User: A lone aromatic residue, a phenylalanine, stands out in this mostly polar site on the TipAS antibiotic-recognition domain-containing protein from Leuconostoc gelidum. I have the target and a 90-residue minibinder.

Target: MKYSKKQRTKNKTELIEKYDKDTVIQSFLNLEKLSNSEVNAMKKIEDEIFKSLYKLITEEIEINSSLGKKIYHYHKKWLSFSIENISSSMHKEIVRLYVYDHRFSKYYVYRNINMSQSLLDIVHFFQNNNFKFSKF

Starting binder: MSFDLNDEERELLEEVTDEQLDRFEEIVDEYLDARDEIHEEADEMSDEEARERLKELNDETEEKFAEALPVPPHMRFPAVEERARRRAEQ

Predicted structure:
Amino acid sequence: MKYSKKQRTKNKTELIEKYDKDTVIQSFLNLEKLSNSEVNAMKKIEDEIFKSLYKLITEEIEINSSLGKKIYHYHKKWLSFSIENISSSMHKEIVRLYVYDHRFSKYYVYRNINMSQSLLDIVHFFQNNNFKFSKF
Amino acid sequence: MSFDLNDEERELLEEVTDEQLDRFEEIVDEYLDARDEIHEEADEMSDEEARERLKELNDETEEKFAEALPVPPHMRFPAVEERARRRAEQ
């Protein structure tokens, strides 16, 4: 007899998530179509992210800090050169690739430190934090 | 050295000043701010208008880069990295 509707829906959802990851990876790697101005800006931003992450980790600076906030916004901005209208969920999924996907596991290794988990923790913190004004 | 530069390219990097690099980094920051403004306004314009504004911004920024840091575009990031390396060694 046929599979249950729930089982087919689950399998379809898993396939869509897989294709979304492949689409995100391909968008990330489509850098050759950028202008010289864009490439130079991306490289400067990337350098600032790596140095700031390294400083945050080695000096044990808290994620809830101006440095942590800079890293979060700079990484999202860096992605915006290859991904139009990047969402919070897409930003998080890309950083999860640095942590969990062996194809990207060395991308955020810098000076013998794997910084990918710290970047993911930063992204989680700033996406989940609520900065609402309290009622007066 | 962290780059695969030939001898002529290395000689060009030796002539790059801190003032030139400071101006280059300032232009990058100005570019990023202007780009953010275009993206914030994108819902109020057609896709074609947004692309035209981004193209104009990219062209204007390249002129500023070329004036500020007189090395080929592929050497601009190597020049920034070289200054950072020297400062880390102090």

How do they fit together?

Expert: All structures and outcomes here are computed predictions, and none comes from an experiment. That phenylalanine is the target's F81. The binder's second helix lies against it and the target's A41, K44 and I45, while its third and fourth helices meet the target stretch from N36 to D47. Each round mutates the binder and compares the result with the parent sequence, the best design so far.

User: What does R76->K do in the fourth helix?

Expert: The variant ranks far lower. R76 rests against the target's N40, and with lysine the complex has no reliable pose. The charge is unchanged, so arginine's flat tip may matter here, but one light contact hardly explains the drop.

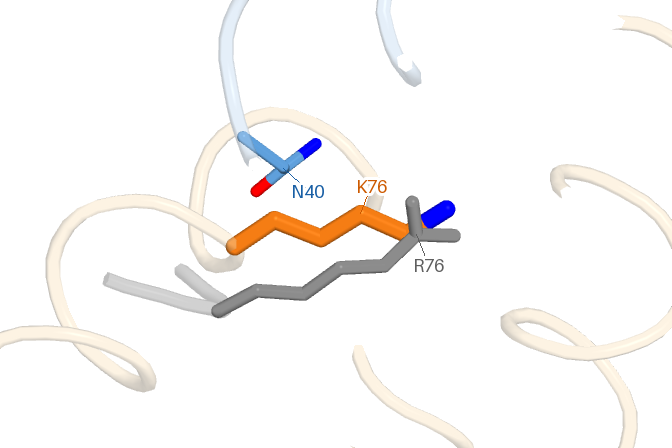
R76->K overlaid on the earlier pose near target N40, with the old side chain gray, the new one orange and the target blue. Each close-up shows one of several predicted models, with close polar atoms joined by dashes; only those that persist from model to model count as bonds in the text.

User: And V28->K, in the second helix?

Expert: This is expected to be a much weaker binder. V28 nestles against the target's A41 and K44, whereas lysine leaves the placement uncertain. A long, positive side chain probably suits neither the tight space nor the neighboring target lysine.

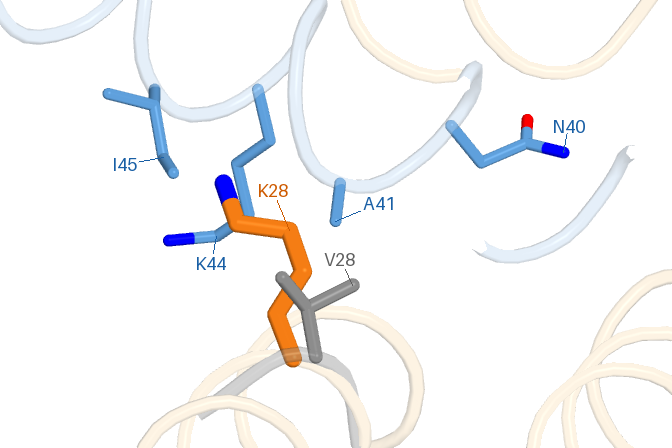
V28->K overlaid on the earlier pose, with target N40, A41, K44 and I45.

User: How about R35->Y, on the same helix?

Expert: It ranks far lower. R35 hydrogen-bonds to the backbone and side chain of the target's S80 and leans on F81. The tyrosine variant has no dependable pose, perhaps because a rigid ring cannot reproduce arginine's reach and bonding geometry.

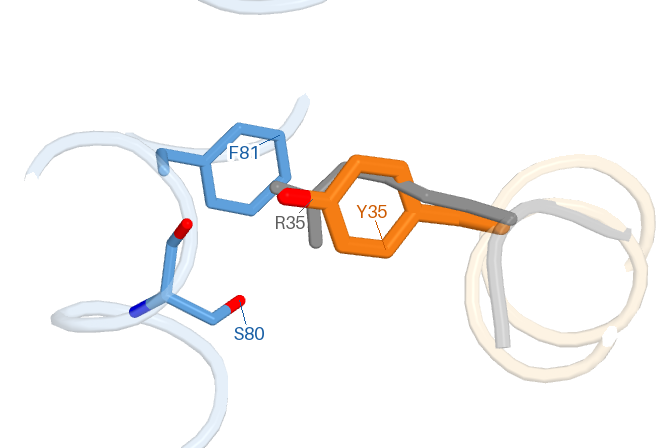
R35->Y overlaid on the earlier pose, with target S80 and F81.

User: What if E25->L, D29->Y and Y31->W come together?

Expert: A much weaker binder is expected. In the parent sequence, E25 touches the target's K44, D29 forms a salt bridge with it, and Y31 sits against the target's A41 and F81. The variant cannot be placed with confidence. Removing the acids around K44 could be costly, though the bulkier tryptophan may also contribute.

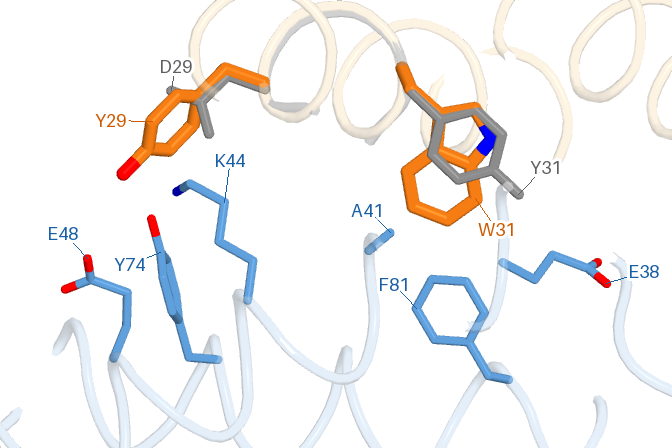
Y31->W and D29->Y overlaid on the earlier pose, with target residues including A41, K44 and F81.

User: Next comes D29->T with Y31->E and F77->L.

Expert: The combination ranks far lower, and its pose is unresolved. It removes the charge paired with the target's K44, the ring beside F81, and the fourth-helix ring lying against the target's K43 and D47. Their separate effects are unknown.

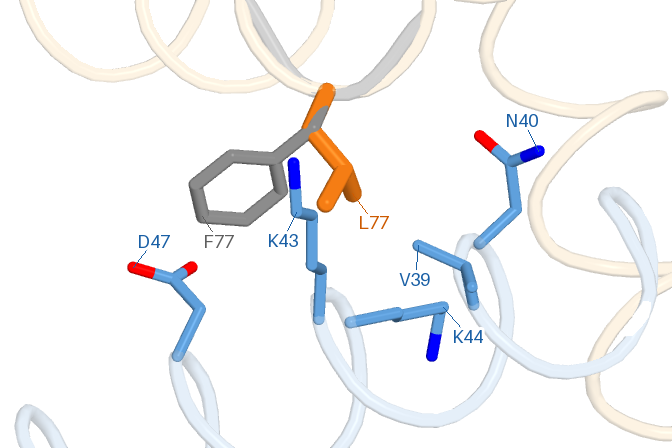
F77->L overlaid on the earlier pose, with target residues including K43, K44 and D47.

User: What happens with F24->Y?

Expert: The design ranks lower. F24, in the second helix, lies against the target's N40, and tyrosine yields no trustworthy pose. There may be no room or partner for the added hydroxyl. The starting design remains the parent sequence.

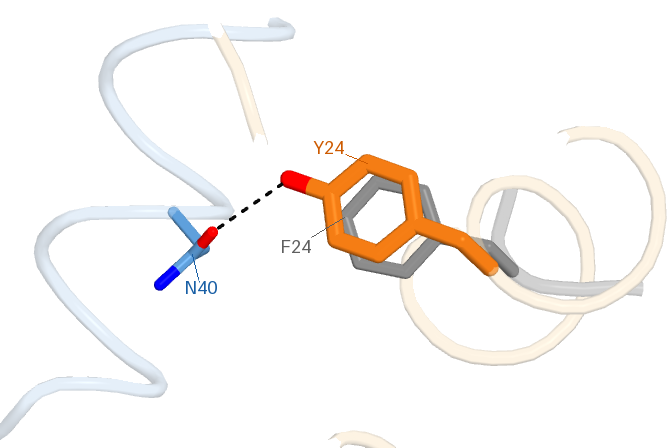
F24->Y beside target N40.

User: And P73->N, in the fourth helix?

Expert: This is expected to be a stronger binder, and it becomes the parent sequence. Proline only touches the target's N36, while asparagine keeps that contact and hydrogen-bonds to N36 and N40. An amide can both donate and accept hydrogen bonds, which plausibly suits these target asparagines.

The interface also shifts. The binder's Y31 reaches S37, and its E62 meets N36 and bonds to that residue's backbone. Meanwhile, the binder's E25, L32 and R76 lose touch with K44, F81 and N40, respectively.

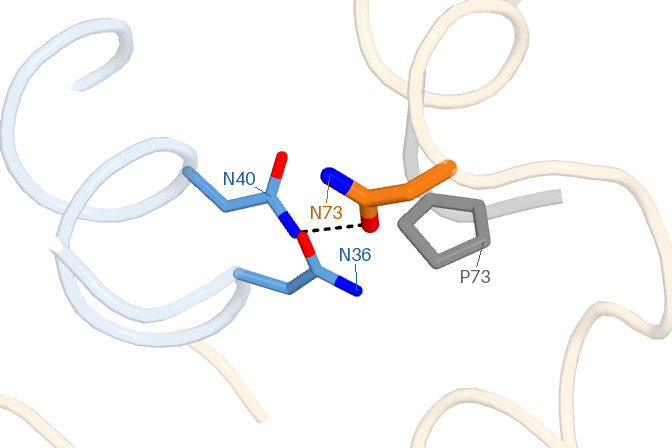
P73->N with target N36 and N40.

User: What about Y31->R, L32->F and E62->H together?

Expert: They rank far lower. Y31 covers the target's S37, A41 and F81, L32 fits against its A41 and I45, and the third helix's E62 bonds to its N36 backbone. No convincing pose remains. Added charge and bulk may disturb the nonpolar patch, but no mutation can be singled out.

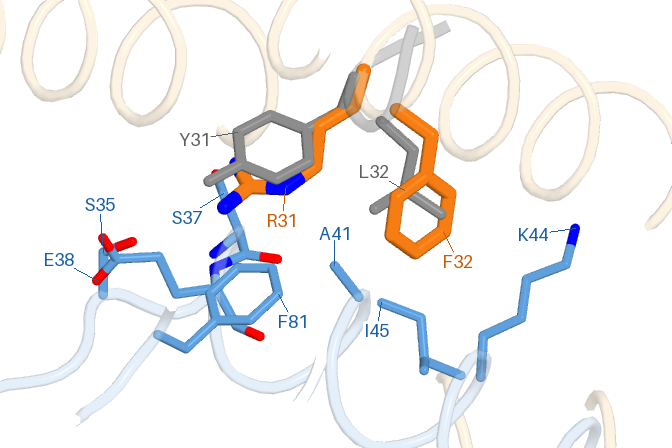
L32->F and Y31->R overlaid on the earlier pose, with target residues including A41, I45 and F81.

User: How does F65->M fare in the third helix?

Expert: The expectation is a weaker binder. Methionine touches the target's S37 and N40 just as phenylalanine does, so the contacts do not explain the decline.

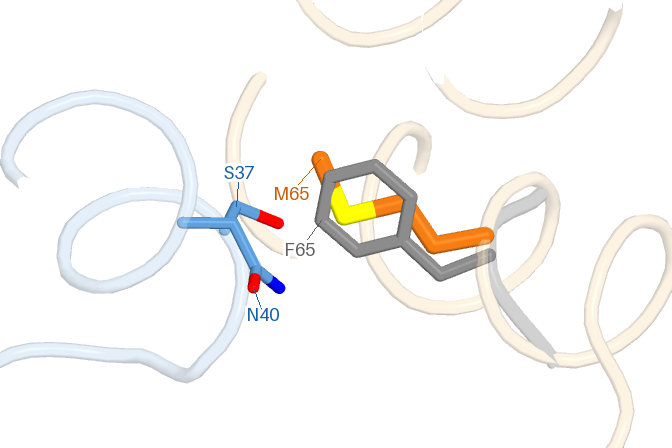
F65->M with target S37 and N40, the old binder overlaid on the new pose.

User: And D36->E, in the second helix?

Expert: It ranks far lower. The binder's D36 forms a salt bridge with the target's K77, and glutamate leaves the pose in doubt. Since the charge is the same, the extra carbon may put the acid in an awkward position.

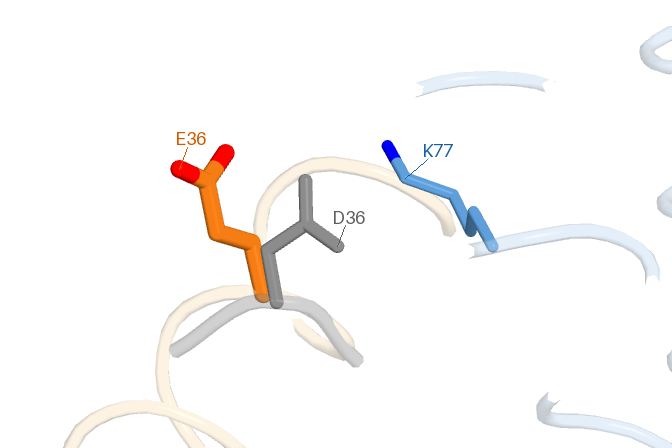
D36->E overlaid on the earlier pose, with target K77.

User: Suppose F24->I, R35->Y and L54->V are combined.

Expert: That is expected to be a much weaker binder, with no settled pose. F24 normally meets the target's N40 and R35 its S80 and F81, while L54, in the third helix, has no consistent target contact. R35->Y is damaging alone in the starting design and could be enough to explain this.

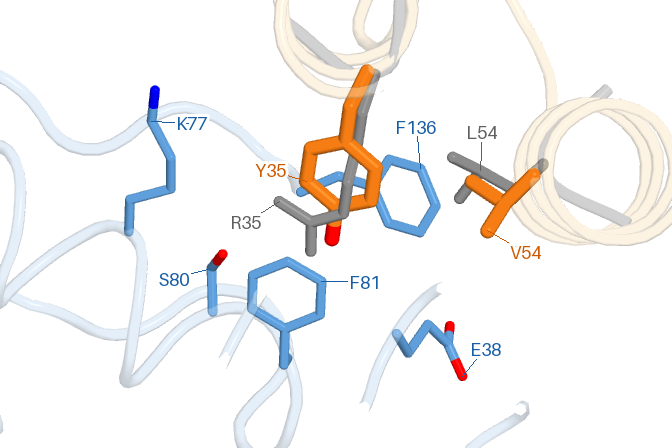
R35->Y and L54->V overlaid on the earlier pose, with target residues including E38, S80 and F81.

User: What does V28->S do?

Expert: Serine ranks far lower. Valine's fit against the target's A41 and K44 gives way to an uncertain pose. With both a long charged residue and a small polar one faring badly, this position seems to need compact, nonpolar bulk.

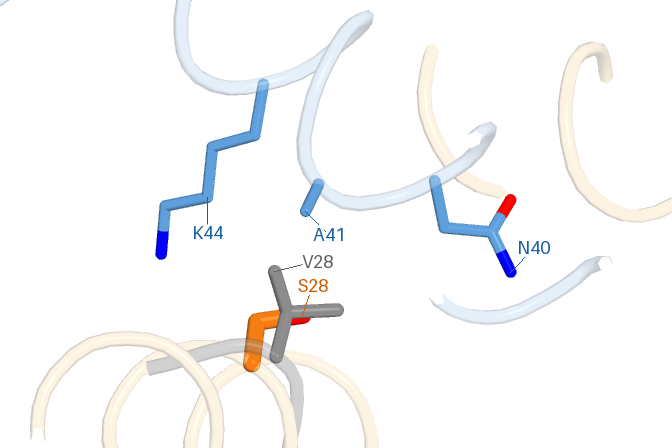
V28->S overlaid on the earlier pose, with target N40, A41 and K44.

User: And F65->M together with R76->H and F77->H?

Expert: The trio ranks higher and becomes the parent sequence. M65 touches the target's N36 and S37, where F65 touches S37 and N40. H76 hydrogen-bonds to N36, whereas R76 has no stable partner by this stage. H77 keeps F77's contact with the target's K43, loses K44, and bonds to N40 through its own backbone.

Elsewhere, the binder's R51 gains a salt bridge with the target's E84, and N73 loses its hydrogen bonds to N36 and N40. Histidine's polar ring may suit this surface. F65->M alone ranks lower, so the gain probably depends on the histidines, though neither is tried separately.

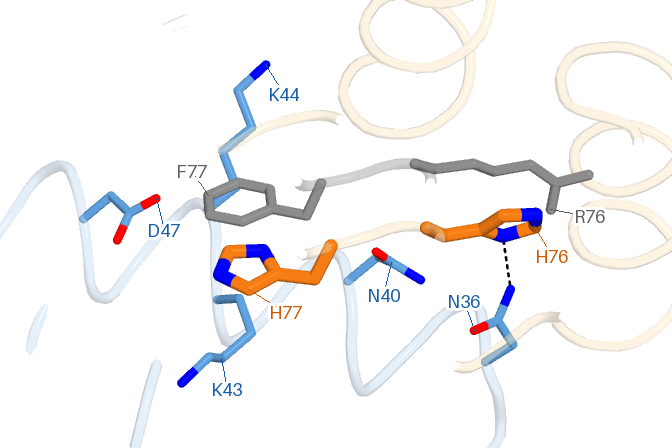
F77->H and R76->H with target N36, N40, K43, K44 and D47.

User: What about E62->D, in the third helix?

Expert: A stronger binder is expected, and the mutation is carried forward. E62 touches the target's S35 and N36, bonds to the N36 backbone, and reaches S37 through its own backbone. D62 instead hydrogen-bonds to the backbone and hydroxyl of S37. The binder's N58 also switches from its backbone to its side chain for bonding to S37. The shorter acid seems well sized for this serine near the start of a target helix.

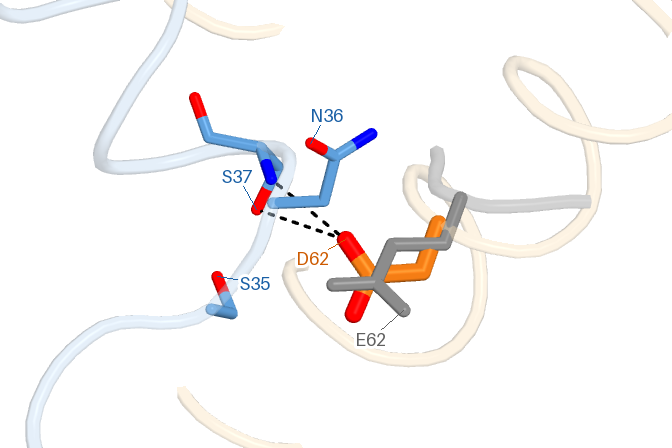
E62->D with target S35, N36 and S37.

User: How does K55->R do, on that same helix?

Expert: It ranks about the same, so the parent sequence stays. Neither side chain holds a lasting contact with the target, and the charge is preserved.

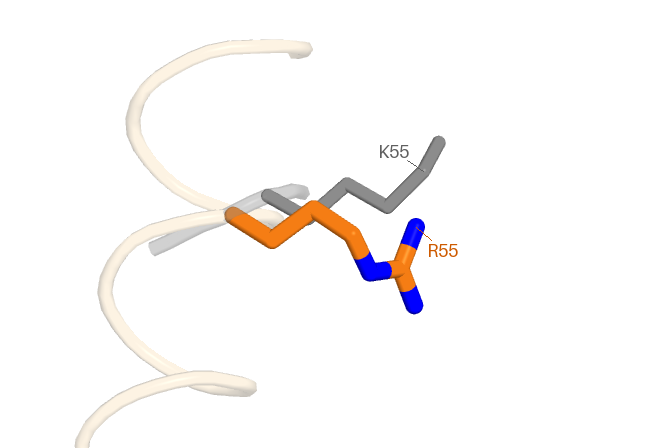
K55->R, with no target residue near enough to be drawn.

User: And N58->R, one turn along?

Expert: The result is expected to be a much weaker binder. N58 hydrogen-bonds to the target's S37 and E38 and rests against E38. Arginine touches S35 and E38 and forms a salt bridge with E38, but gives up the bond to S37. The new charge pair apparently cannot replace the short amide's close fit.

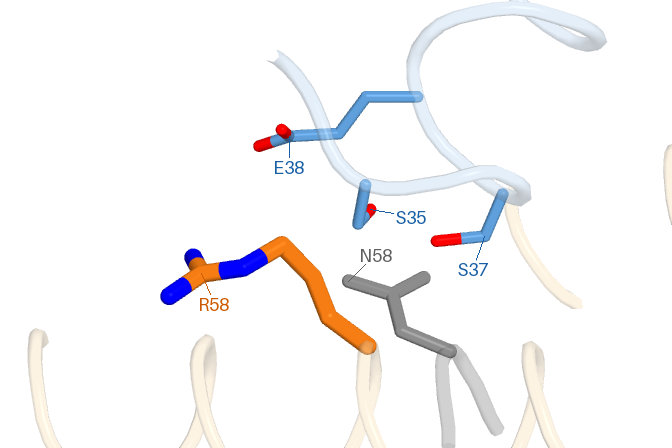
N58->R with target S35, S37 and E38.

User: What if R10->K and E44->D accompany N58->R?

Expert: This also ranks far lower, now without a reliable pose. The binder's R10 and E44, in its first and second helices, have no regular target partners. Losing N58's bonds to the target's S37 and E38 is the likeliest cause, given how N58->R fares alone.

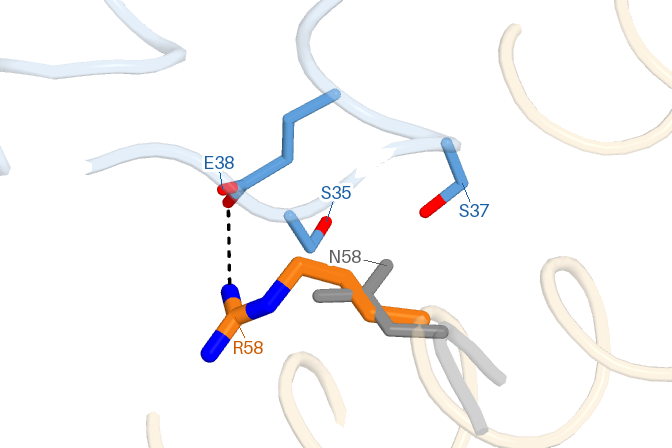
N58->R in the combined variant, with target S35, S37 and E38.

User: How about R35->L?

Expert: Leucine ranks lower. It still leans on the target's F81, and the binder's Y31 gains contact with E38, but the hydrogen bonds to S80 vanish. Taken with the tyrosine result, this suggests that covering F81 is insufficient without arginine's bonds to S80.

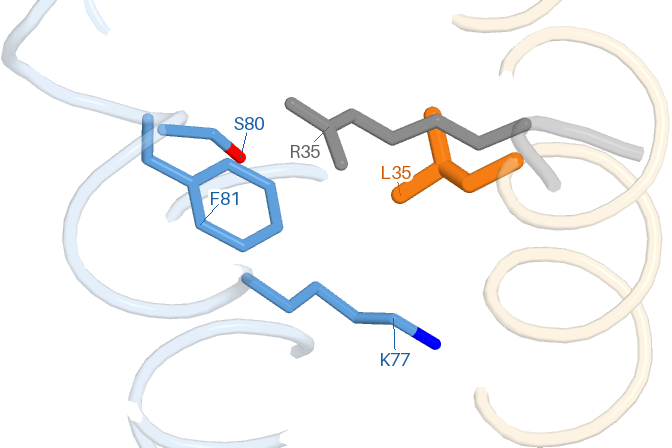
R35->L with target K77, S80 and F81.

User: And V71->I, in a loop?

Expert: The ranking is essentially unchanged, and the parent sequence is kept. Neither valine nor the slightly larger isoleucine makes sustained contact with the target.

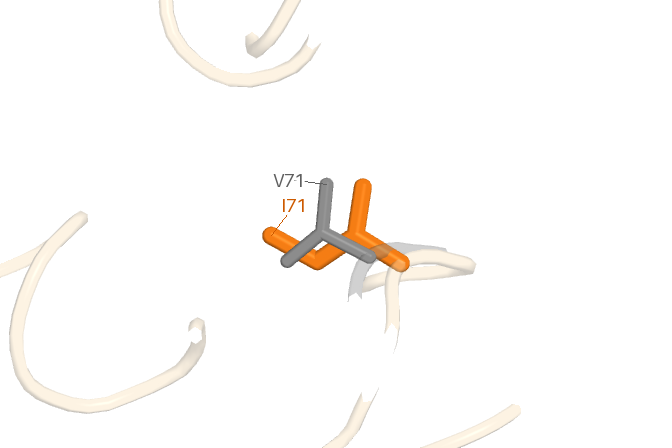
V71->I, with no target residue near enough to be drawn.

User: Which design is best overall, and what does this target want?

Expert: The best carries E62->D, F65->M, P73->N, R76->H and F77->H. It ranks far higher than the start, and its interface is predicted with confidence.

Final binder: MSFDLNDEERELLEEVTDEQLDRFEEIVDEYLDARDEIHEEADEMSDEEARERLKELNDETDEKMAEALPVPNHMHHPAVEERARRRAEQ

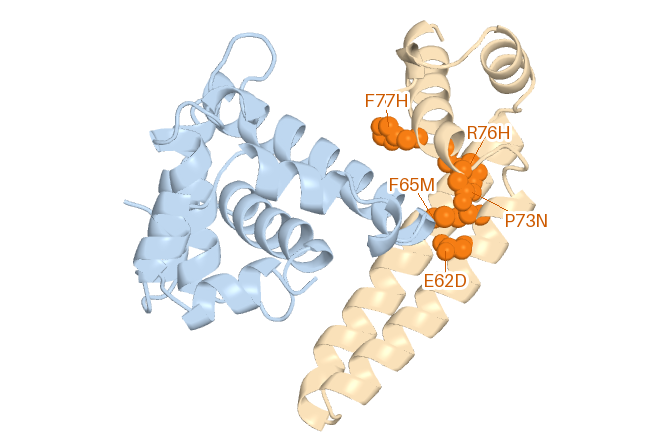
The whole final complex, with the target pale blue, the binder pale orange and the side chains that differ from the start as orange spheres.

On the binder's second helix, the predictions favor a nonpolar center with charged edges. Compact V28 meets the target's N40 and K44, F24 meets N40, and Y31 and L32 cover the patch of A41, I45 and F81. Around them, R35 bonds to the target's S80, and the short acids D29 and D36 pair with its K44 and K77. Positions 29, 31 and 32 are changed only in groups, so their individual needs are less certain.

Against the target's N36, S37 and E38, the predictions favor modestly sized hydrogen-bonding side chains: N58, D62 and N73. H76 at N36, H77 at K43 and M65 are supported only as a set, which also brings the binder's R51 to the target's E84.

The predictions disfavor lysine or serine at binder position 28, a hydroxyl on F24, tyrosine or leucine at 35, a longer acid at 36, and arginine at 58, even with its salt bridge. On this surface, side-chain length and hydrogen-bond geometry appear to matter as much as matching charge.